Scientist: What surface does this antibody Fv cover on the bacterial phosphocarrier protein HPr?

The target sequence is: MKEFKYVVTDNEGIHARPAGELVKLVKGFESTISIEKEGKKVDCRKLLALMGLGVKKGHEVTFTIEGADEEAAYEAVSKFMQENL

The starting Fv is: VH: QVQLVQSGAEVKKPGASVKVSCKASGYTFTNDFAHWVRQAPGQGLEWMGYIVPDLGNTKYNEKFKGKATMTSDTSASTAYMELSSLRSDDTAVYYCARLFSYEDSSRFYWGQGTTVTVSS VL: DIVMTQSPSTLSASVGDRVTITCKASQSVDDDLAWYQQKPGKAPKLLISDATTLQSGVPSRFSGSGSGTEFTLTISSLQPDDFATYFCQQYDTEYLTFGQGTKLEIK

Colleague: It covers a hydrophobic patch around Leu48, Ala49, Met51 and Gly52, bordered by lysines. VH Phe33 and VH Leu99 rest on the patch, while VL aspartates pair with HPr Lys27 and Lys46. Antibody residues always carry VH or VL here, the rest are HPr's, and numbering is sequential along each chain. Every structure and binding verdict is computed, not measured.

Scientist: What happens with arginine in place of VH Leu55, phenylalanine in place of VH Tyr102 and lysine in place of VL Glu94?

Colleague: That design ranks far lower than the start. Originally VH Leu55 grazes Lys56, VH Tyr102 lies against Lys40, and VL Glu94 skirts the patch. The variant has no reliable pose, but added positive charge plausibly suits this lysine-rich surface poorly.

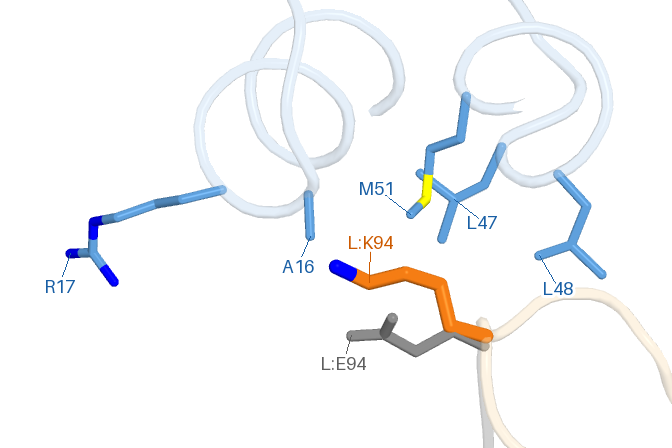
Lysine (orange) in place of VL Glu94 (gray), laid onto the earlier pose, with HPr Arg17, Leu47, Leu48 and Met51 (blue). Each close-up shows one of several predicted models, with close polar atoms joined by dashes; the description keeps to bonds found in a majority of the models.

Scientist: And serine in place of VH Asn31, with methionine in place of both VH Ser101 and VL Glu94?

Colleague: These edits are expected to reduce affinity sharply. In CDR-H3, VH Ser101 sits against Ala49 and hydrogen-bonds to Lys40 through its backbone. Methionine may crowd that spot, though the new contacts cannot be modelled with confidence.

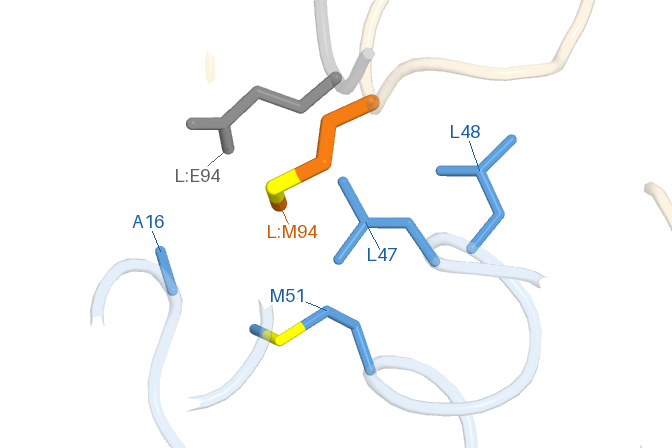
Methionine in place of VL Glu94, with HPr Ala16, Leu47, Leu48 and Met51.

Scientist: What about threonine in place of VH Ser101 and proline in place of VL Asp92?

Colleague: It ranks lower than the start, again without a dependable pose. Proline cannot keep the CDR-L3 aspartate's salt bridge to Lys27, and threonine's branch may fit poorly beside Ala49. Either could be responsible.

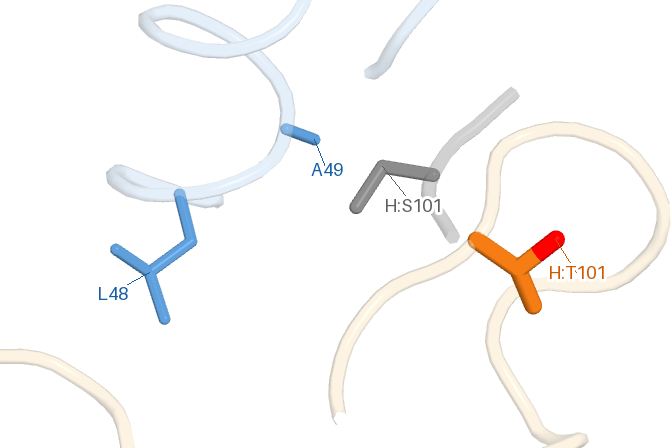
Threonine in place of VH Ser101, laid onto the earlier pose, with HPr Leu48 and Ala49.

Scientist: How about serine in place of both VH Phe29 and VH Asn31, and glutamate in place of VH Asp54?

Colleague: This ranks higher and becomes the current lead. In CDR-H2, the aspartate has no stable contact, whereas glutamate forms a salt bridge with Lys56, presumably through its longer reach. In CDR-H1, VH Ser29 brushes Lys40, and VH Ser31 lightly meets Gly52 through Gly54. No edit can be credited alone.

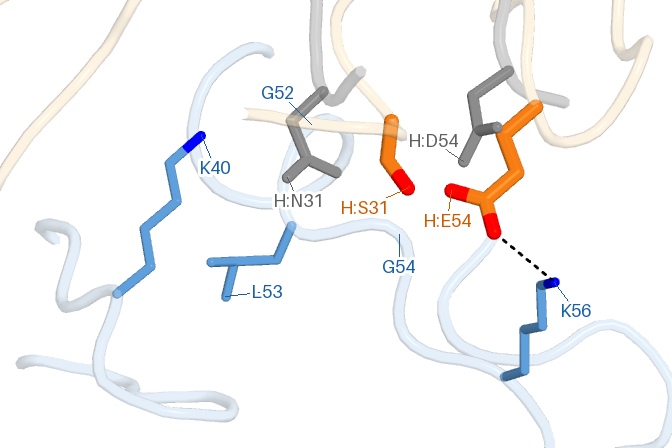
Serine in place of VH Asn31 and glutamate in place of VH Asp54, with HPr Lys40, Gly52, Leu53 and Lys56.

Scientist: On that lead, what of phenylalanine in place of VH His35 and threonine in place of VH Tyr102?

Colleague: The pair is expected to enhance affinity greatly, and both carry forward. Their own contacts hardly explain it: phenylalanine loses histidine's faint touch on Leu48, and threonine only skims Lys41 through Asp43. The benefit may be indirect, since VH Ser31 now nestles against Ala49 and hydrogen-bonds to the Leu53 backbone, while VH Tyr50 meets Met51.

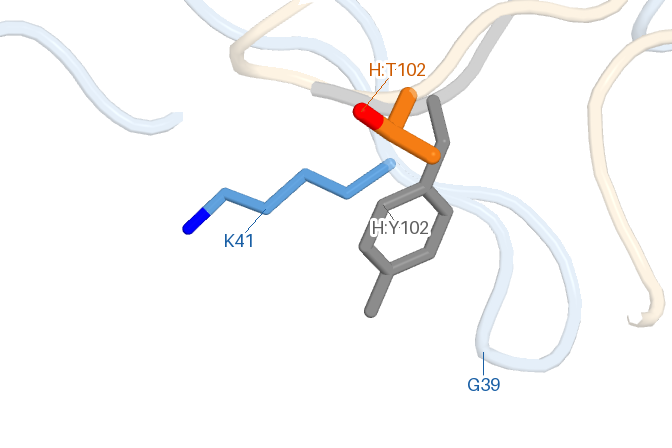
Threonine in place of VH Tyr102, with HPr Gly39 and Lys41.

Scientist: And tyrosine in place of VH Asp32, with tryptophan in place of VH Val52?

Colleague: That ranks lower than the current lead. Tryptophan spreads across Gly52 through Gly54 and tyrosine hydrogen-bonds to Lys40, but the backbone bond between VH Asp32 and Gly52 disappears. VH Ser31 also loses its hold on Ala49 and Gly52, suggesting that the larger rings displace CDR-H1.

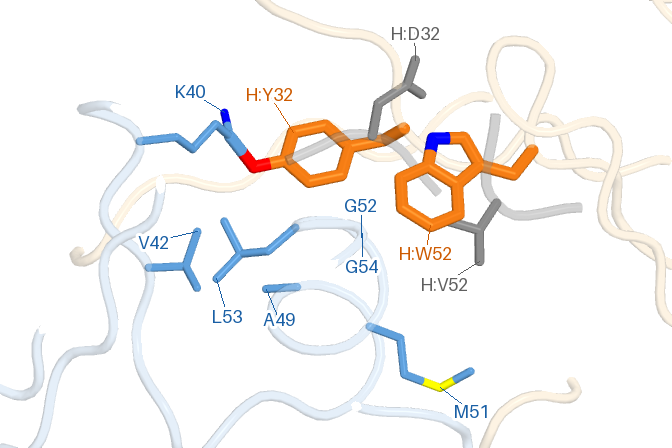
Tryptophan in place of VH Val52 and tyrosine in place of VH Asp32, with HPr Lys40, Ala49 and Gly52 through Gly54.

Scientist: How do threonine in place of VH Leu55 and isoleucine in place of VL Leu96 fare?

Colleague: They are expected to enhance affinity, and both join the current lead. Threonine keeps leucine's contacts with Gly54 and Lys56 using a smaller, more polar side chain. In CDR-L3, isoleucine settles against Leu48, which its predecessor only grazes. Either change might supply the gain.

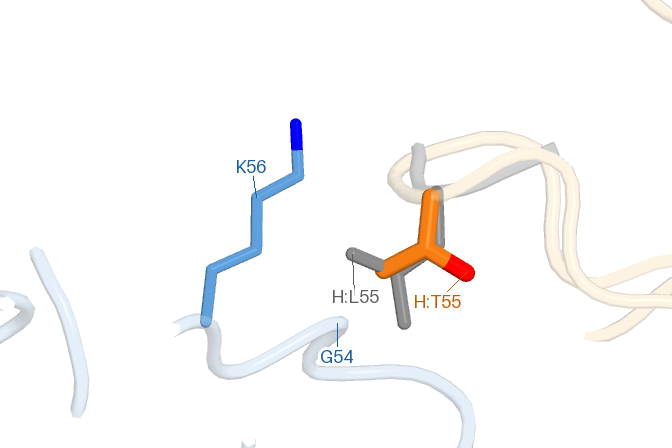
Threonine in place of VH Leu55, with HPr Gly54 and Lys56.

Scientist: What about lysine in place of VH Ser29 and arginine in place of VH Ser31?

Colleague: The design ranks far lower and docks differently. In the lead, VH Ser31 hydrogen-bonds to the backbones of Ala49 and Leu53. Arginine instead forms a salt bridge with Glu12, and the lysine finds no lasting partner. Arginine is probably too large for serine's niche.

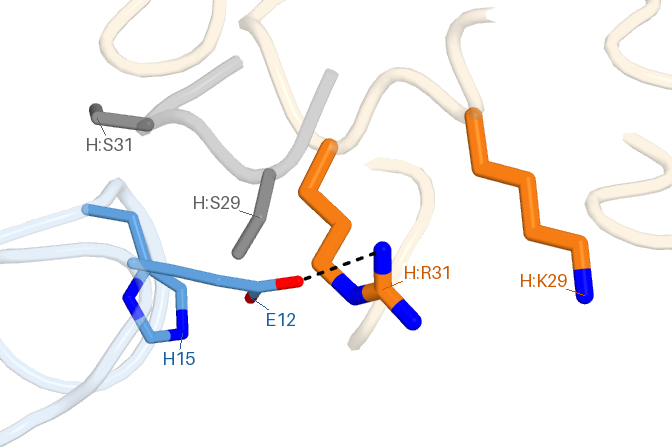
Arginine in place of VH Ser31 and lysine in place of VH Ser29, with HPr Glu12 and His15 and the old binder laid onto the new pose.

Scientist: And aspartate in place of VH Thr30, with tyrosine in place of VH Asp32?

Colleague: This is expected to reduce affinity. The new aspartate, like threonine, only brushes Lys40. Tyrosine leans on Lys40 and Gly52, but the backbone bond to Gly52 goes, as does VH Ser31's grip on Ala49. Both designs with this tyrosine share those losses, which points toward it.

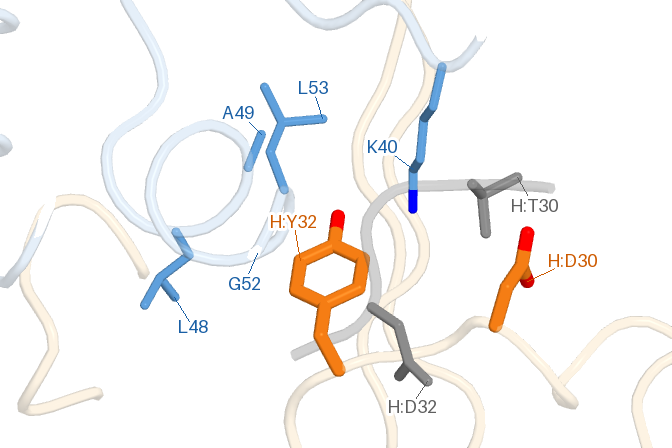
Tyrosine in place of VH Asp32 and aspartate in place of VH Thr30, with HPr Lys40, Ala49 and Gly52.

Scientist: What comes of isoleucine in place of VH Phe33, tyrosine in place of VH Glu54 and asparagine in place of VH Thr102?

Colleague: The ranking is about level, so the lead stays. Isoleucine keeps Leu48 but loses Met51. The glutamate, which in this lead bridges to Lys37 and Lys40, gives way to a ring against Lys40 and Leu53. That packing, and relief from Glu38's nearby negative charge, may offset the losses. Asparagine touches as lightly as threonine.

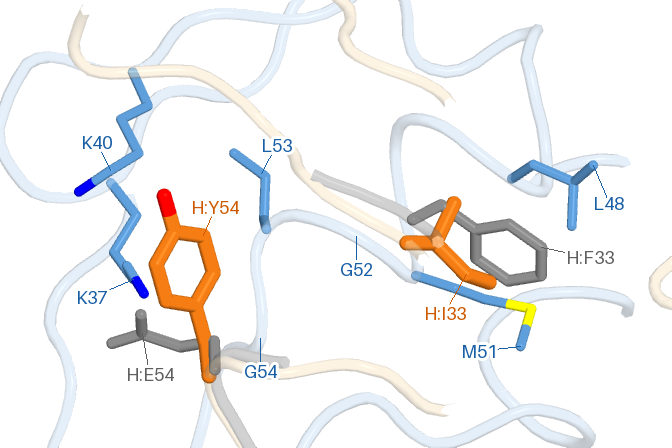
Tyrosine in place of VH Glu54 and isoleucine in place of VH Phe33, with HPr Lys37, Lys40, Leu48, Met51 and Leu53.

Scientist: How about isoleucine in place of VH Ser31 and tyrosine in place of VH Thr55?

Colleague: It ranks much lower. Tyrosine retains the contacts with Gly54 and Lys56. Isoleucine touches Lys40, Gly52 and Leu53 but lacks a hydroxyl for serine's hydrogen bonds, and neighbouring VH Asp32 loses its bond to Gly52. Those missing bonds seem the likelier cause.

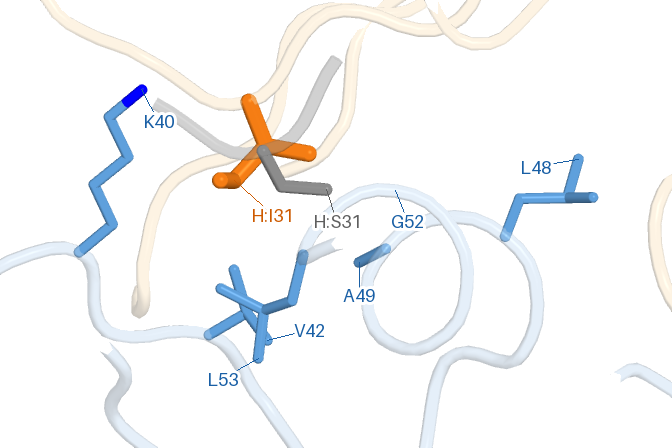
Isoleucine in place of VH Ser31, with HPr Lys40, Ala49, Gly52 and Leu53.

Scientist: And glycine in place of VH Ser31, with methionine in place of VH Leu99?

Colleague: Reduced affinity is expected. Methionine still covers Leu48, but glycine loses serine's hydrogen bonds, and VH Phe33 and VH Val52 slip off Met51. Smallness alone appears insufficient at VH position 31.

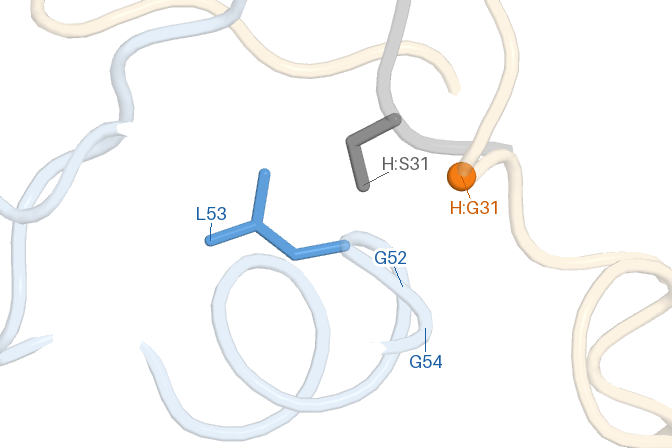
Glycine in place of VH Ser31, with HPr Gly52 through Gly54 and the old binder laid onto the new pose.

Scientist: What of phenylalanine in place of VH Ser29 and serine in place of VH Glu54?

Colleague: That ranks far below the current lead. Phenylalanine makes no stable contact, and the salt bridges to Lys37 and Lys40 are exchanged for a hydrogen bond from the new serine's backbone to Lys56. VH Ser31 also lets go of Ala49 and Gly52, so lost charge pairing and a loosened CDR-H1 may both matter.

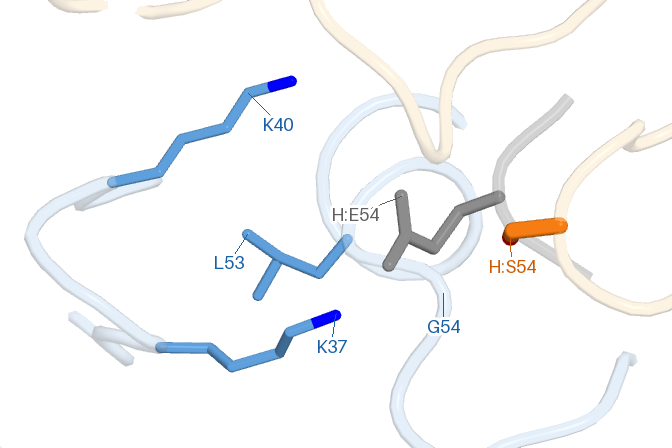
Serine in place of VH Glu54, with HPr Lys37, Lys40, Leu53 and Gly54.

Scientist: How does isoleucine in place of VH Ser31 do with leucine in place of VH Thr102?

Colleague: The design ranks lower. Isoleucine again offers packing without serine's hydrogen bonds. Leucine has no persistent contact, and adjacent VH Glu103 loses its backbone bond to Lys41. New contacts from VH Leu99 to Ala49 and VL Tyr91 to Leu48 apparently fail to compensate.

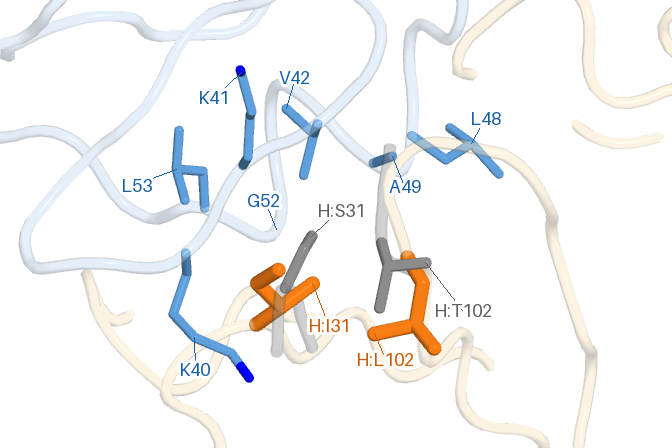
Isoleucine in place of VH Ser31 and leucine in place of VH Thr102, with HPr Lys40 through Val42, Gly52 and Leu53.

Scientist: And aspartate in place of VH Glu103, with glutamate in place of VL Asp31?

Colleague: Predicted affinity is essentially unchanged, and neither is kept. The shorter CDR-H3 acid gives up a hydrogen bond to Ser34 and a salt bridge to Lys41, yet preserves backbone pairing with Lys41. In CDR-L1, either acid reaches Lys46.

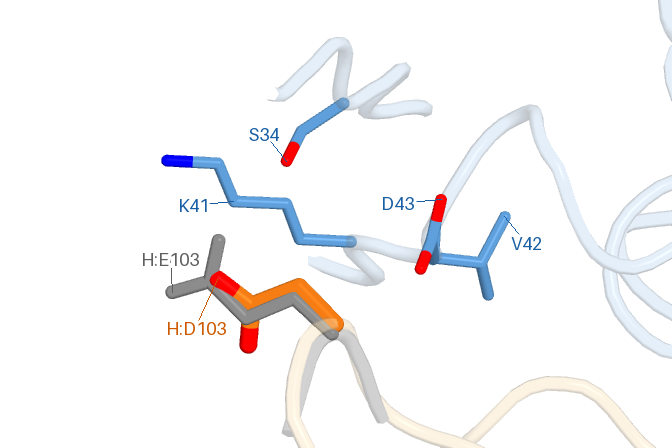
Aspartate in place of VH Glu103, with HPr Ser34 and Lys41 through Asp43.

Scientist: What about arginine in place of VH Thr102, glycine in place of VL Asp32 and asparagine in place of VL Asp50?

Colleague: Together they are expected to reduce affinity greatly. VL Asp32's salt bridges to Lys27 and Lys46 vanish, along with VL Asp50's to Lys46. None of the replacements holds a contact, and the pose shifts. Removing acids while adding a base probably weakens attraction to the lysine border.

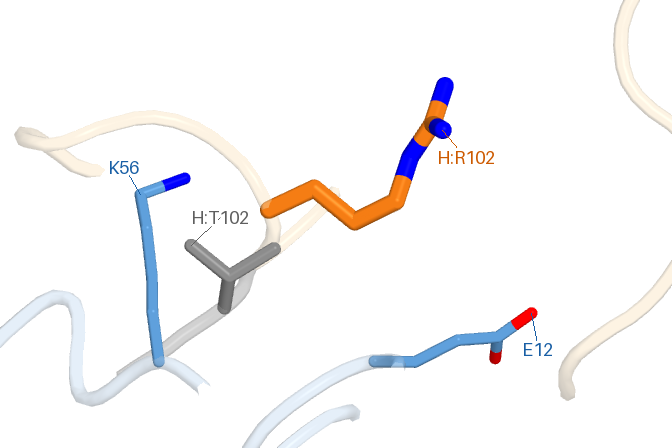
Arginine in place of VH Thr102, with HPr Glu12 and Lys56 and the old binder laid onto the new pose.

Scientist: And tyrosine in place of VH Glu103, with isoleucine in place of VL Thr93?

Colleague: It ranks about the same, leaving the lead in place. Tyrosine lies along Ser34 and Lys41 through Asp43 and keeps the backbone bond to Lys41, suggesting that this pairing matters more than the charge. Isoleucine, like threonine, scarcely reaches Leu47 and Leu48.

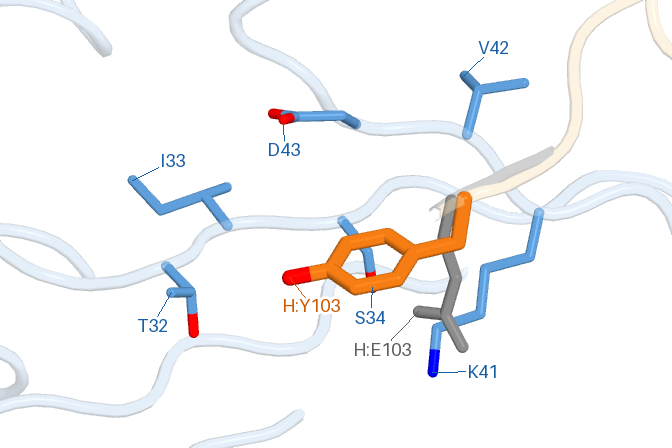
Tyrosine in place of VH Glu103, with HPr Ser34 and Lys41 through Asp43.

Scientist: Which design ranks highest overall?

Colleague: The lead carrying VH Ser29, VH Ser31, VH Phe35, VH Glu54, VH Thr55, VH Thr102 and VL Ile96. It ranks far higher than the start, with a confidently predicted interface.

Its sequence is: VH: QVQLVQSGAEVKKPGASVKVSCKASGYTSTSDFAFWVRQAPGQGLEWMGYIVPETGNTKYNEKFKGKATMTSDTSASTAYMELSSLRSDDTAVYYCARLFSTEDSSRFYWGQGTTVTVSS VL: DIVMTQSPSTLSASVGDRVTITCKASQSVDDDLAWYQQKPGKAPKLLISDATTLQSGVPSRFSGSGSGTEFTLTISSLQPDDFATYFCQQYDTEYITFGQGTKLEIK

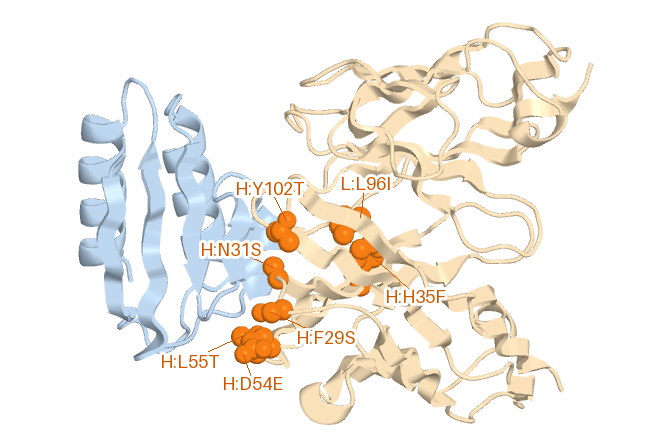
The whole final complex, with HPr pale blue, the Fv pale orange and side chains that differ from the start as orange spheres.

Scientist: So what does HPr want from a binder?

Colleague: The predictions favor a hydrophobic centre with an acidic rim. VH Phe33, VH Leu99 and VL Ile96 cover Leu48, while VH Tyr50 and VH Val52 meet Met51. Aspartates at VL positions 30, 31, 32, 50 and 92 engage Lys27 or Lys46, and VH Glu54 engages Lys37 and Lys40, though tyrosine there is tolerated in one combination.

They also favor hydrogen bonds to HPr's backbone, from the small hydroxyl side chain of VH Ser31 and the main chains of VH Asp32 and VH position 103, where the side chain can vary. Small polar residues appear to suit VH position 102. The things to avoid are replacing VH Ser31, adding bulk at VH positions 32 or 101, stripping the VL acids and introducing positive charge, although each warning is inferred from edits made in combination.